Client: The target is a helix-turn-helix domain-containing protein from Sneathia, possibly just one domain: MNIGERIKKIRKQKKLTLVELGEKIGLKKSTISRYEKNDINIPSDKLEKIAHALNVSPQYLLGFEEVQNDIDTSMLSDSQLKELDLILSTNNIMFFKGNKSSKESYEMLKNSITKVYINMLKDNNEL

The starting nanobody is: QVQLQESGGGLVQAGGSLRLSCAGSGRPSRIDTMAWFRQAPGKEREFVSSIDRRGGGEVYRDSVKGRFTIARDNAANAVYLQMNSLKPEDTAVYYCAADSLSSPTQYWGQGTQVTVSS

Folding the sequences together gives this model.
């Protein structure tokens, strides 16, 4: 899936028209359509605006990530991040038993466990 | 120890719906995550959806968002997967899993077959 196809997929998931996305970032619908069709290159500053408007990372749009990652972990302490990393490593091994998994499935499991960990910390008043 | 049993699978036409259930038996304390995975013949097992112990933190793979809904019933000690607008590519054995974040203990069901015909 190329960058234009990723933009179109996410825009449709969020039920935005080409006009609506263009209005969020100051671009005409024709420009958005050409980006989505890969007819023109997307300047880096426009890519960042598109990512922001769609609430995804530029890395996801560029294809460096297989799964939309919208979980904010900036509130976690260094010790909490270390604990989360251990939990993620253990759960990947246990759920797949060391077998190869798709990158999408691994990333979705990582997001699932991260959300659970953060919610547990909130429930325990540790954030 | 926890034992998990899936049910609700079957044969359905494309566009149809199924509701999978996963019931736990035994002493299921400290289960922090329950999840659904699926595996088609010759393919890798893939994550479908998950939910935390308290019914929040739902996660879905992109290909099922808007069509599948995960929910849990703490009174019945069960988790469900409502599967709507089914497609032939959803055909797989669906597995329920449970995990504790504080322990390297996880539990799997034996799976239930879902077949979606065109």
């Amino acid at each position: 899936m190329n960058i234009g196809e990723r933009i179109k997929k996410i825009r449709k998931q969020k039920k935005l028209t080409l006009v609506e996305l263009g209005e969020k970032i100051g671009l005409k619908k024709s420009t958005i359509s050409r980006y989505e069709k890969n007819d023109i290159n997307i300047p880096s500053d426009k890519l960042e605006k598109i990512a922001h408007a769609l609430n995804v990372s530029p890395q996801y749009l560029l294809g460096f990530e297989e799964v939309q990652n919208d979980i904010d972990t900036s509130m976690l302490s260094d010790s909490q991040l270390k604990e989360l990393d251990l939990i993620l490593s253990t759960n990947n091994i246990m759920f797949f038993k060391g077998n190869k998994s798709s990158k999408e499935s691994y990333e979705m499991l990582k997001n699932s466990i991260t959300k659970v960990y953060i919610n547990m910390l909130k429930d325990n008043n540790e954030l | 120890q926890v034992q998990l049993q899936e049910s609700g699978g079957g044969l359905v036409q494309a566009g149809g719906s199924l509701r999978l259930s996963c019931a736990g038996s035994g002493r299921p304390s400290r289960i922090d995550t329950m999840a659904w995975f699926r595996q088609a013949p010759g393919k890798e097992r893939e994550f479908v959806s998950s939910i935390d112990r308290r019914g929040g933190g739902e996660v879905y793979r992109d290909s099922v968002k808007g069509r599948f809904t995960i929910a849990r019933d703490n009174a019945a000690n069960a988790v469900y997967l409502q599967m709507n607008s089914l497609k032939p590519e959803d055909t797989a054995v669906y597995y329920c899993a449970a995990d504790s974040l504080s322990s390297p203990t996880q539990y799997w069901g034996q799976g239930t077959q879902v077949t979606v015909s065109s």

Where is the site?

Consultant: It lies mostly on helices, between target residues Glu83 and Glu126. The structures and binding effects here may be plausible, but all are computed rather than measured. Numbering runs sequentially along each chain, with no antibody scheme, and every mutation is in the binder.

Client: What does leucine in place of Pro104, in CDR3, do?

Consultant: The starting design has no reliable pose, so the proline's contacts are unknown. The mutation is expected to hurt. The variant cannot be placed reliably either, leaving no contacts to explain why.

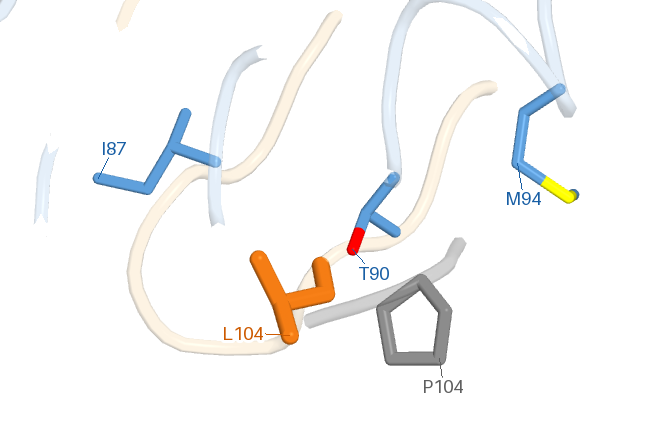
Leucine in place of Pro104 near target Ile87, Thr90 and Met94, with the old side chain gray, the new one orange and target residues blue. Here and below, any dashes link polar atoms that lie close in one sampled model; the text goes by what most predictions agree on, which may be fewer bonds.

Client: And proline in place of Gln106, in the same loop?

Consultant: The glutamine's partners are likewise unknown. By the model, this variant is less likely to bind. Its pose remains uncertain, and the starting design stays.

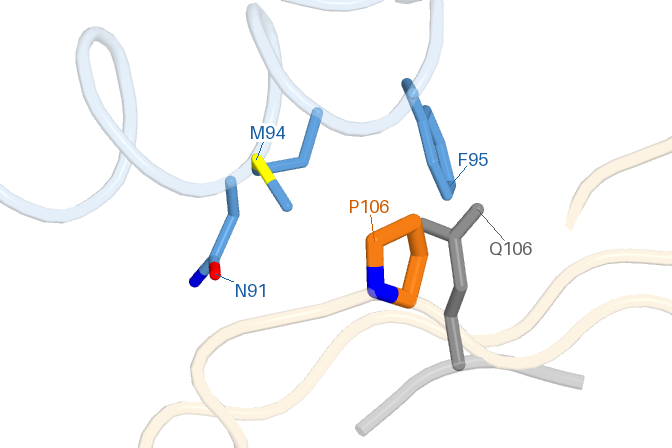
Proline in place of Gln106, with target Asn91, Met94 and Phe95.

Client: What about alanine in place of Asp99 together with arginine in place of Ser102?

Consultant: Neither CDR3 residue has assignable contacts beforehand. The modelled interaction gets stronger, making this the best design so far. A pose emerges: Ala99 rests against target Phe95, while Arg102 lies against target Met120 and forms salt bridges with Glu83 and Glu126. Removing a charge beside an aromatic ring and adding one between two acids could both help, but their effects cannot be separated.

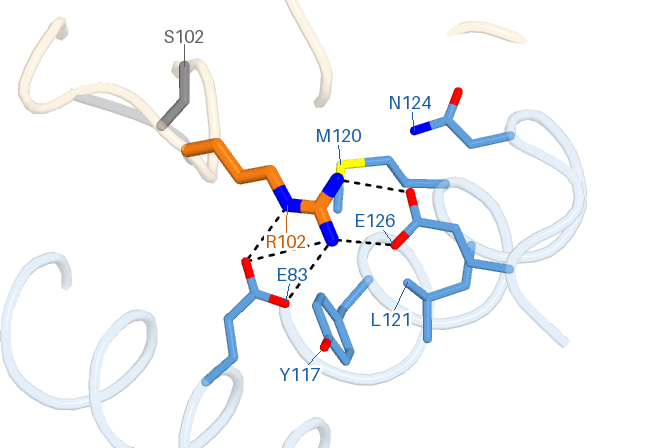
Arginine in place of Ser102, with target Glu83, Met120 and Glu126.

Client: Building on that, how does methionine in place of Leu101 fare?

Consultant: This CDR3 leucine sits in a hydrophobic patch of target Ile87, Ile113, Val116 and Tyr117. Predicted affinity is essentially unchanged, so leucine stays. Methionine keeps those partners and adds Met120, while binder Glu58 loses a backbone hydrogen bond to target Lys115. The patch seems to accept either nonpolar chain.

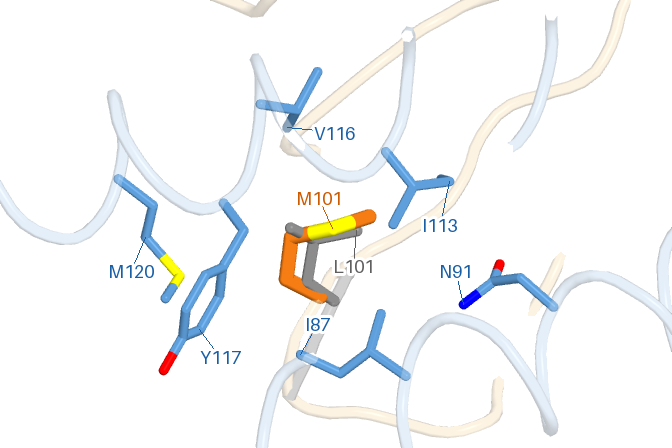
Methionine in place of Leu101, with target Ile87, Ile113, Val116, Tyr117 and Met120.

Client: What does leucine in place of Pro104 do in this background?

Consultant: Here the proline only grazes target Met94. The mutation is expected to enhance affinity and is carried forward. Leucine reaches target Leu86, Ile87 and Thr90, probably burying more nonpolar surface. Elsewhere, the binder gains contacts with target Met108 and Asn91 and loses some with Lys115. Given its earlier setback, this leucine may need the other CDR3 mutations to position it.

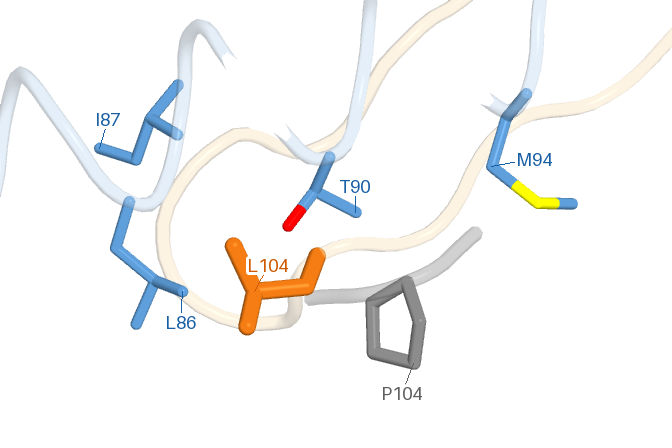
Leucine in place of Pro104, with target Leu86, Ile87, Thr90 and Met94.

Client: How about tyrosine in place of Asp32, in CDR1?

Consultant: The aspartate just brushes target Val116 and Met120. The modelled interaction gets much weaker. Tyrosine settles against both, and binder Leu101 also reaches Met120, but binder Ala99 leaves target Phe95. The larger ring may shift the binder at the expense of packing elsewhere.

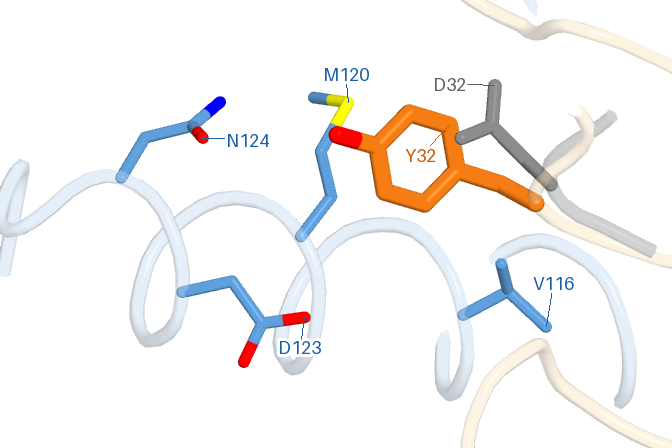
Tyrosine in place of Asp32, with target Val116, Met120, Asp123 and Asn124.

Client: And tyrosine in place of Gly57, in CDR2?

Consultant: The glycine has no lasting contact with the target. This mutation is expected to help, and it joins the best design so far. The ring lies against target Ser112 and Lys115, plausibly covering surface that glycine cannot. That apparently outweighs binder Val59 leaving target Ser112 and binder Arg45 approaching the like charge of target Lys97.

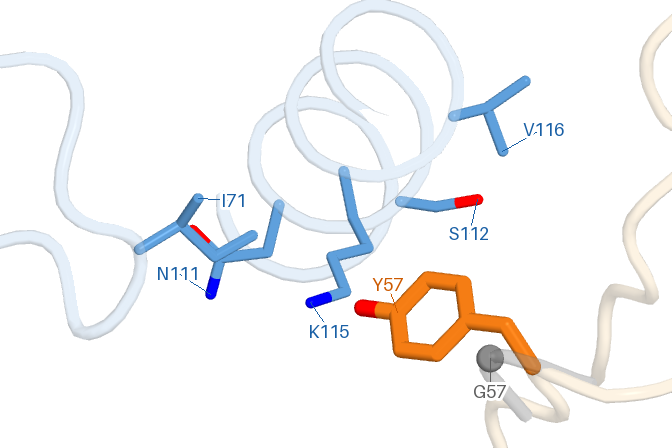
Tyrosine in place of Gly57, with target Ser112 and Lys115.

Client: With Tyr57 present, what comes of tyrosine in place of Asp32?

Consultant: The aspartate still only skims target Val116 and Met120. The mutation is expected to reduce affinity. The same local contacts form as before, but now binder Tyr57 loses target Ser112. Both results suggest that bulk here disturbs the wider fit.

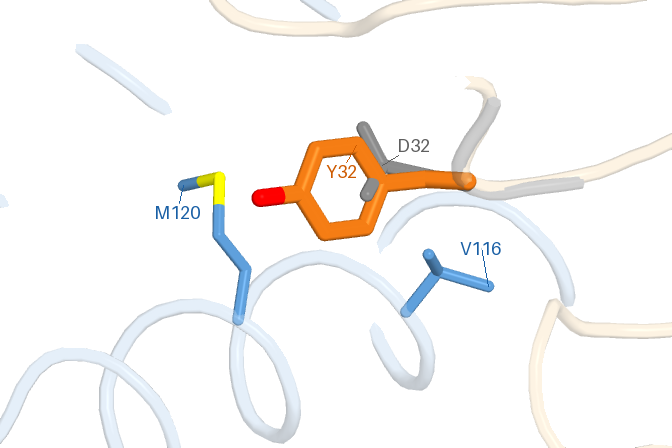
Tyrosine in place of Asp32, with target Val116 and Met120 and the old binder laid onto the new pose.

Client: What happens with lysine in place of Leu101?

Consultant: Leucine still occupies the target patch of Ile87, Ile113, Val116 and Tyr117. The variant is far less likely to bind, by the model. No dependable pose remains, probably because burying a charge among those side chains is costly.

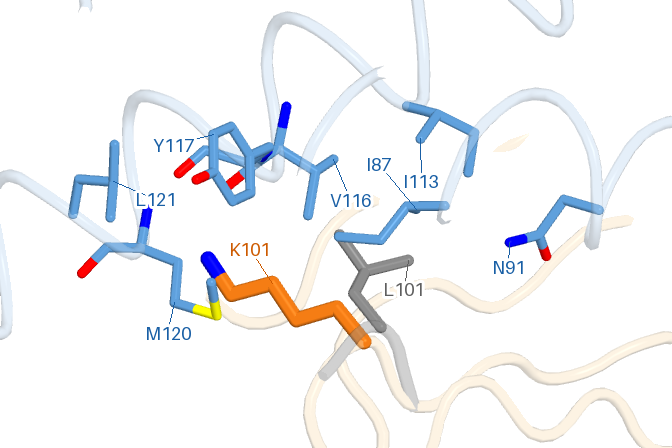
Lysine in place of Leu101, laid onto the earlier design's pose, with target Ile87, Ile113, Val116 and Tyr117.

Client: What of serine in place of Tyr57, plus phenylalanine in place of Leu101?

Consultant: The tyrosine contacts target Ser112 and Lys115, and the leucine its usual patch. Together, the mutations weaken the modelled interaction. Serine trades the ring's packing for a hydrogen bond to target Asn119, while phenylalanine keeps leucine's partners. Losing the tyrosine is the likelier cause, though this pair cannot establish that.

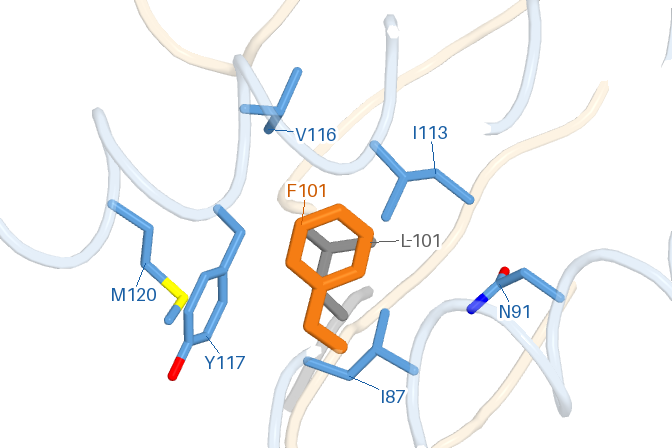
Phenylalanine in place of Leu101, with target Ile87, Ile113, Val116 and Tyr117.

Client: And leucine in place of Asp52, in CDR2?

Consultant: The aspartate makes only glancing contact with target Val116 and Asn119. Replacing it is expected to hurt badly, and the binder no longer has a trustworthy pose. Such light contacts don't explain the loss; perhaps the aspartate supports the loop's shape.

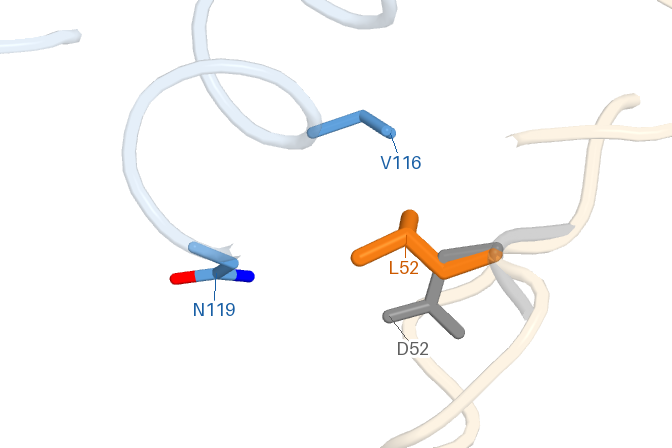
Leucine in place of Asp52, laid onto the earlier design's pose, with target Val116 and Asn119.

Client: How about serine in place of Arg30, with arginine in place of Gln106?

Consultant: Arg30, in CDR1, hardly reaches target Met120, Asp123 and Asn124. Gln106 lies against target Asn91, Met94 and Phe95, hydrogen bonding to Asn91. The model makes this variant less likely to bind. Serine has no consistent partner, and the new arginine keeps Met94 and Phe95 but loses Asn91. That missing bond may matter, although either mutation could be responsible.

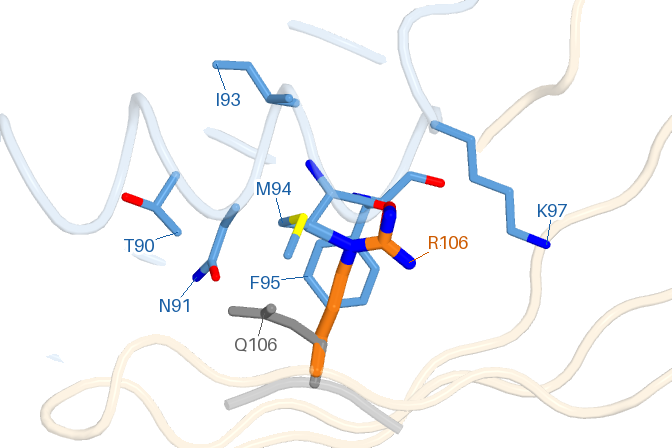
Arginine in place of Gln106, with target Asn91, Met94 and Phe95.

Client: What does arginine in place of Tyr57 do?

Consultant: The ring rests on target Ser112 and Lys115. The modelled interaction gets weaker. Arginine instead contacts and hydrogen bonds to target Asn119, while binder Arg61 and Asp62 lose contacts with target Glu104. As with serine, a bond to Asn119 seems a poor substitute for the ring's packing.

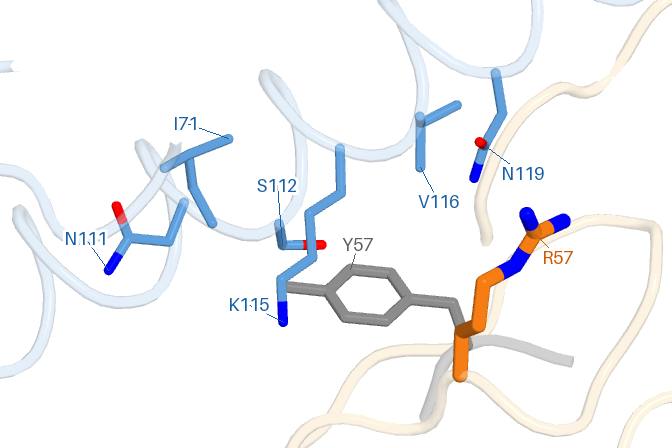
Arginine in place of Tyr57, with target Ser112, Lys115 and Asn119.

Client: And tryptophan in place of Arg102?

Consultant: The arginine pairs with target Glu83 and Glu126 and leans on Met120. This mutation is expected to reduce affinity sharply. Tryptophan retains only Met120, and contacts rearrange elsewhere, with binder Ala97 leaving target Phe95. The likely cause is that a neutral ring cannot replace the salt bridges.

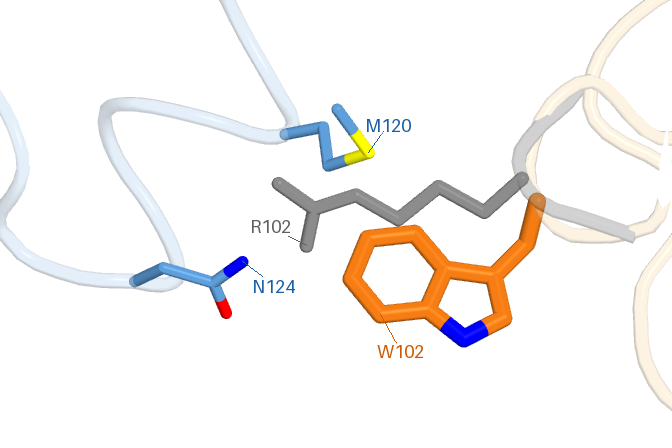
Tryptophan in place of Arg102, with target Met120 and Asn124 and the old binder laid onto the new pose.

Client: What about tyrosine in place of Arg54, in CDR2?

Consultant: This arginine forms a salt bridge with target Asp123. The variant is more likely to bind, by the model, and becomes the best design so far. Tyrosine spreads over target Val116, Asn119, Met120 and Asp123. Binder Asp52 now meets Val116 and hydrogen bonds to Asn119, and binder Val59 takes over from Tyr57 against target Ser112. Broad packing is apparently worth more here than the charge pair.

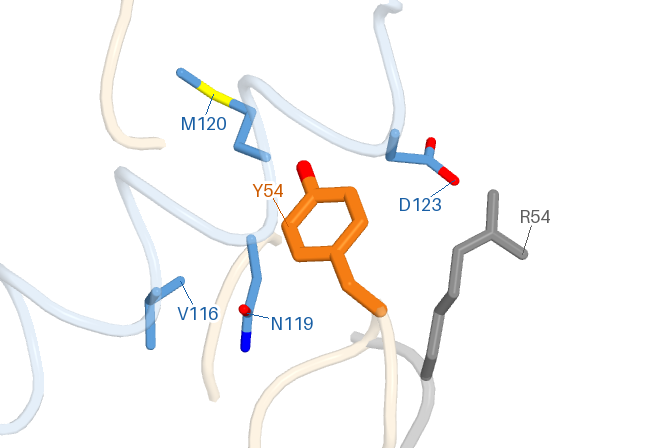
Tyrosine in place of Arg54, with target Val116, Asn119, Met120 and Asp123 and the old binder laid onto the new pose.

Client: How does phenylalanine in place of Leu101 do by itself?

Consultant: Leucine's target partners remain Ile87, Ile113, Val116 and Tyr117. The modelled interaction holds about level, so leucine is kept. Phenylalanine adds target Met120, as methionine does, without evident benefit. This supports blaming Ser57 in the earlier pair, although the background differs.

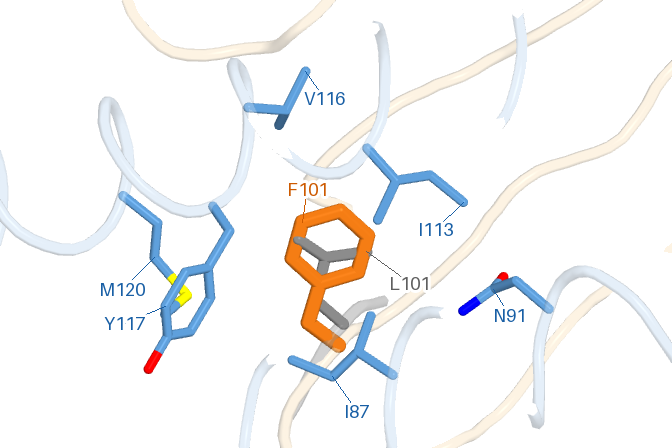
Phenylalanine in place of Leu101, with target Ile87, Ile113, Val116, Tyr117 and Met120.

Client: And valine in place of Ala99?

Consultant: The alanine's methyl group sits against target Phe95. The mutation is expected to hurt greatly. Valine still touches Phe95, and binder Tyr57 even regains target Ser112, so the contacts don't account for it. A branched side chain may crowd this spot or strain CDR3.

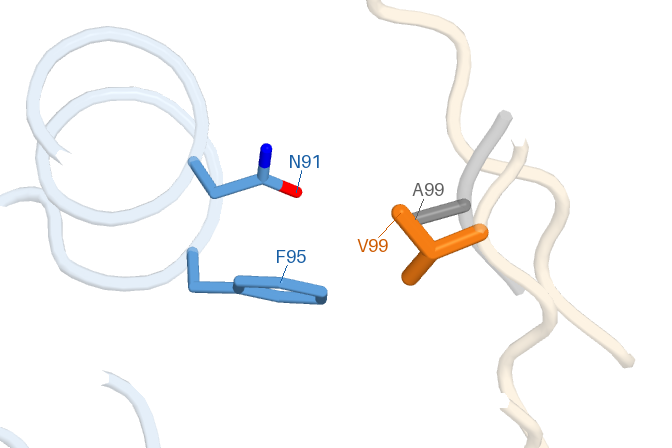
Valine in place of Ala99, with target Asn91 and Phe95.

Client: Which design comes out best overall?

Consultant: The one carrying Tyr54, Tyr57, Ala99, Arg102 and Leu104. By the model it is far more likely to bind than the starting nanobody, though confidence in its interface is only moderate.

Its sequence is: QVQLQESGGGLVQAGGSLRLSCAGSGRPSRIDTMAWFRQAPGKEREFVSSIDRYGGYEVYRDSVKGRFTIARDNAANAVYLQMNSLKPEDTAVYYCAAASLRSLTQYWGQGTQVTVSS

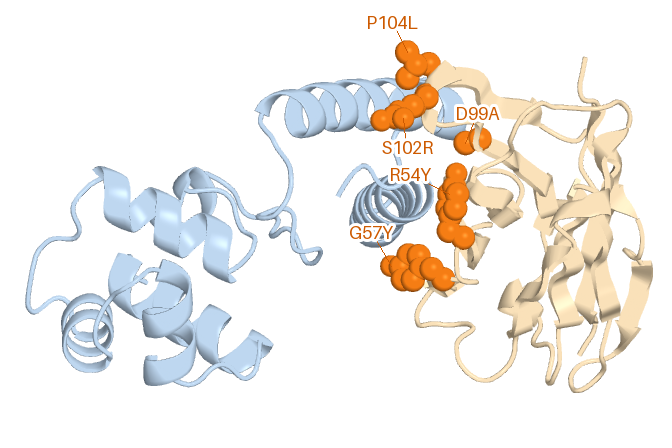
The whole final complex, with the target pale blue, the binder pale orange and side chains that differ from the start as orange spheres.

Client: So what does this target want from a binder?

Consultant: The predictions favor nonpolar packing along its helices, with charge matched at particular spots. In CDR3, that means a small alanine at 99 against target Phe95, a hydrophobic residue at 101 (leucine, methionine or phenylalanine), arginine at 102 between target Glu83 and Glu126, and leucine at 104 over target Leu86, Ile87 and Thr90. Glutamine at 106, bonded to target Asn91, appears worth keeping.

In CDR2, they favor tyrosines at 54 and 57 along the target helix bearing Lys115 and Met120, with aspartate retained at 52. The binder's framework also takes part, though no variant tests it: Phe37 meets target Phe95 and Phe96, and Phe47 meets target Met108 and Leu109.

They argue against lysine at 101, valine at 99, leucine at 52 and a bulky tyrosine at 32, and against giving up the salt bridges at 102 or trading the ring at 57 for a hydrogen bond.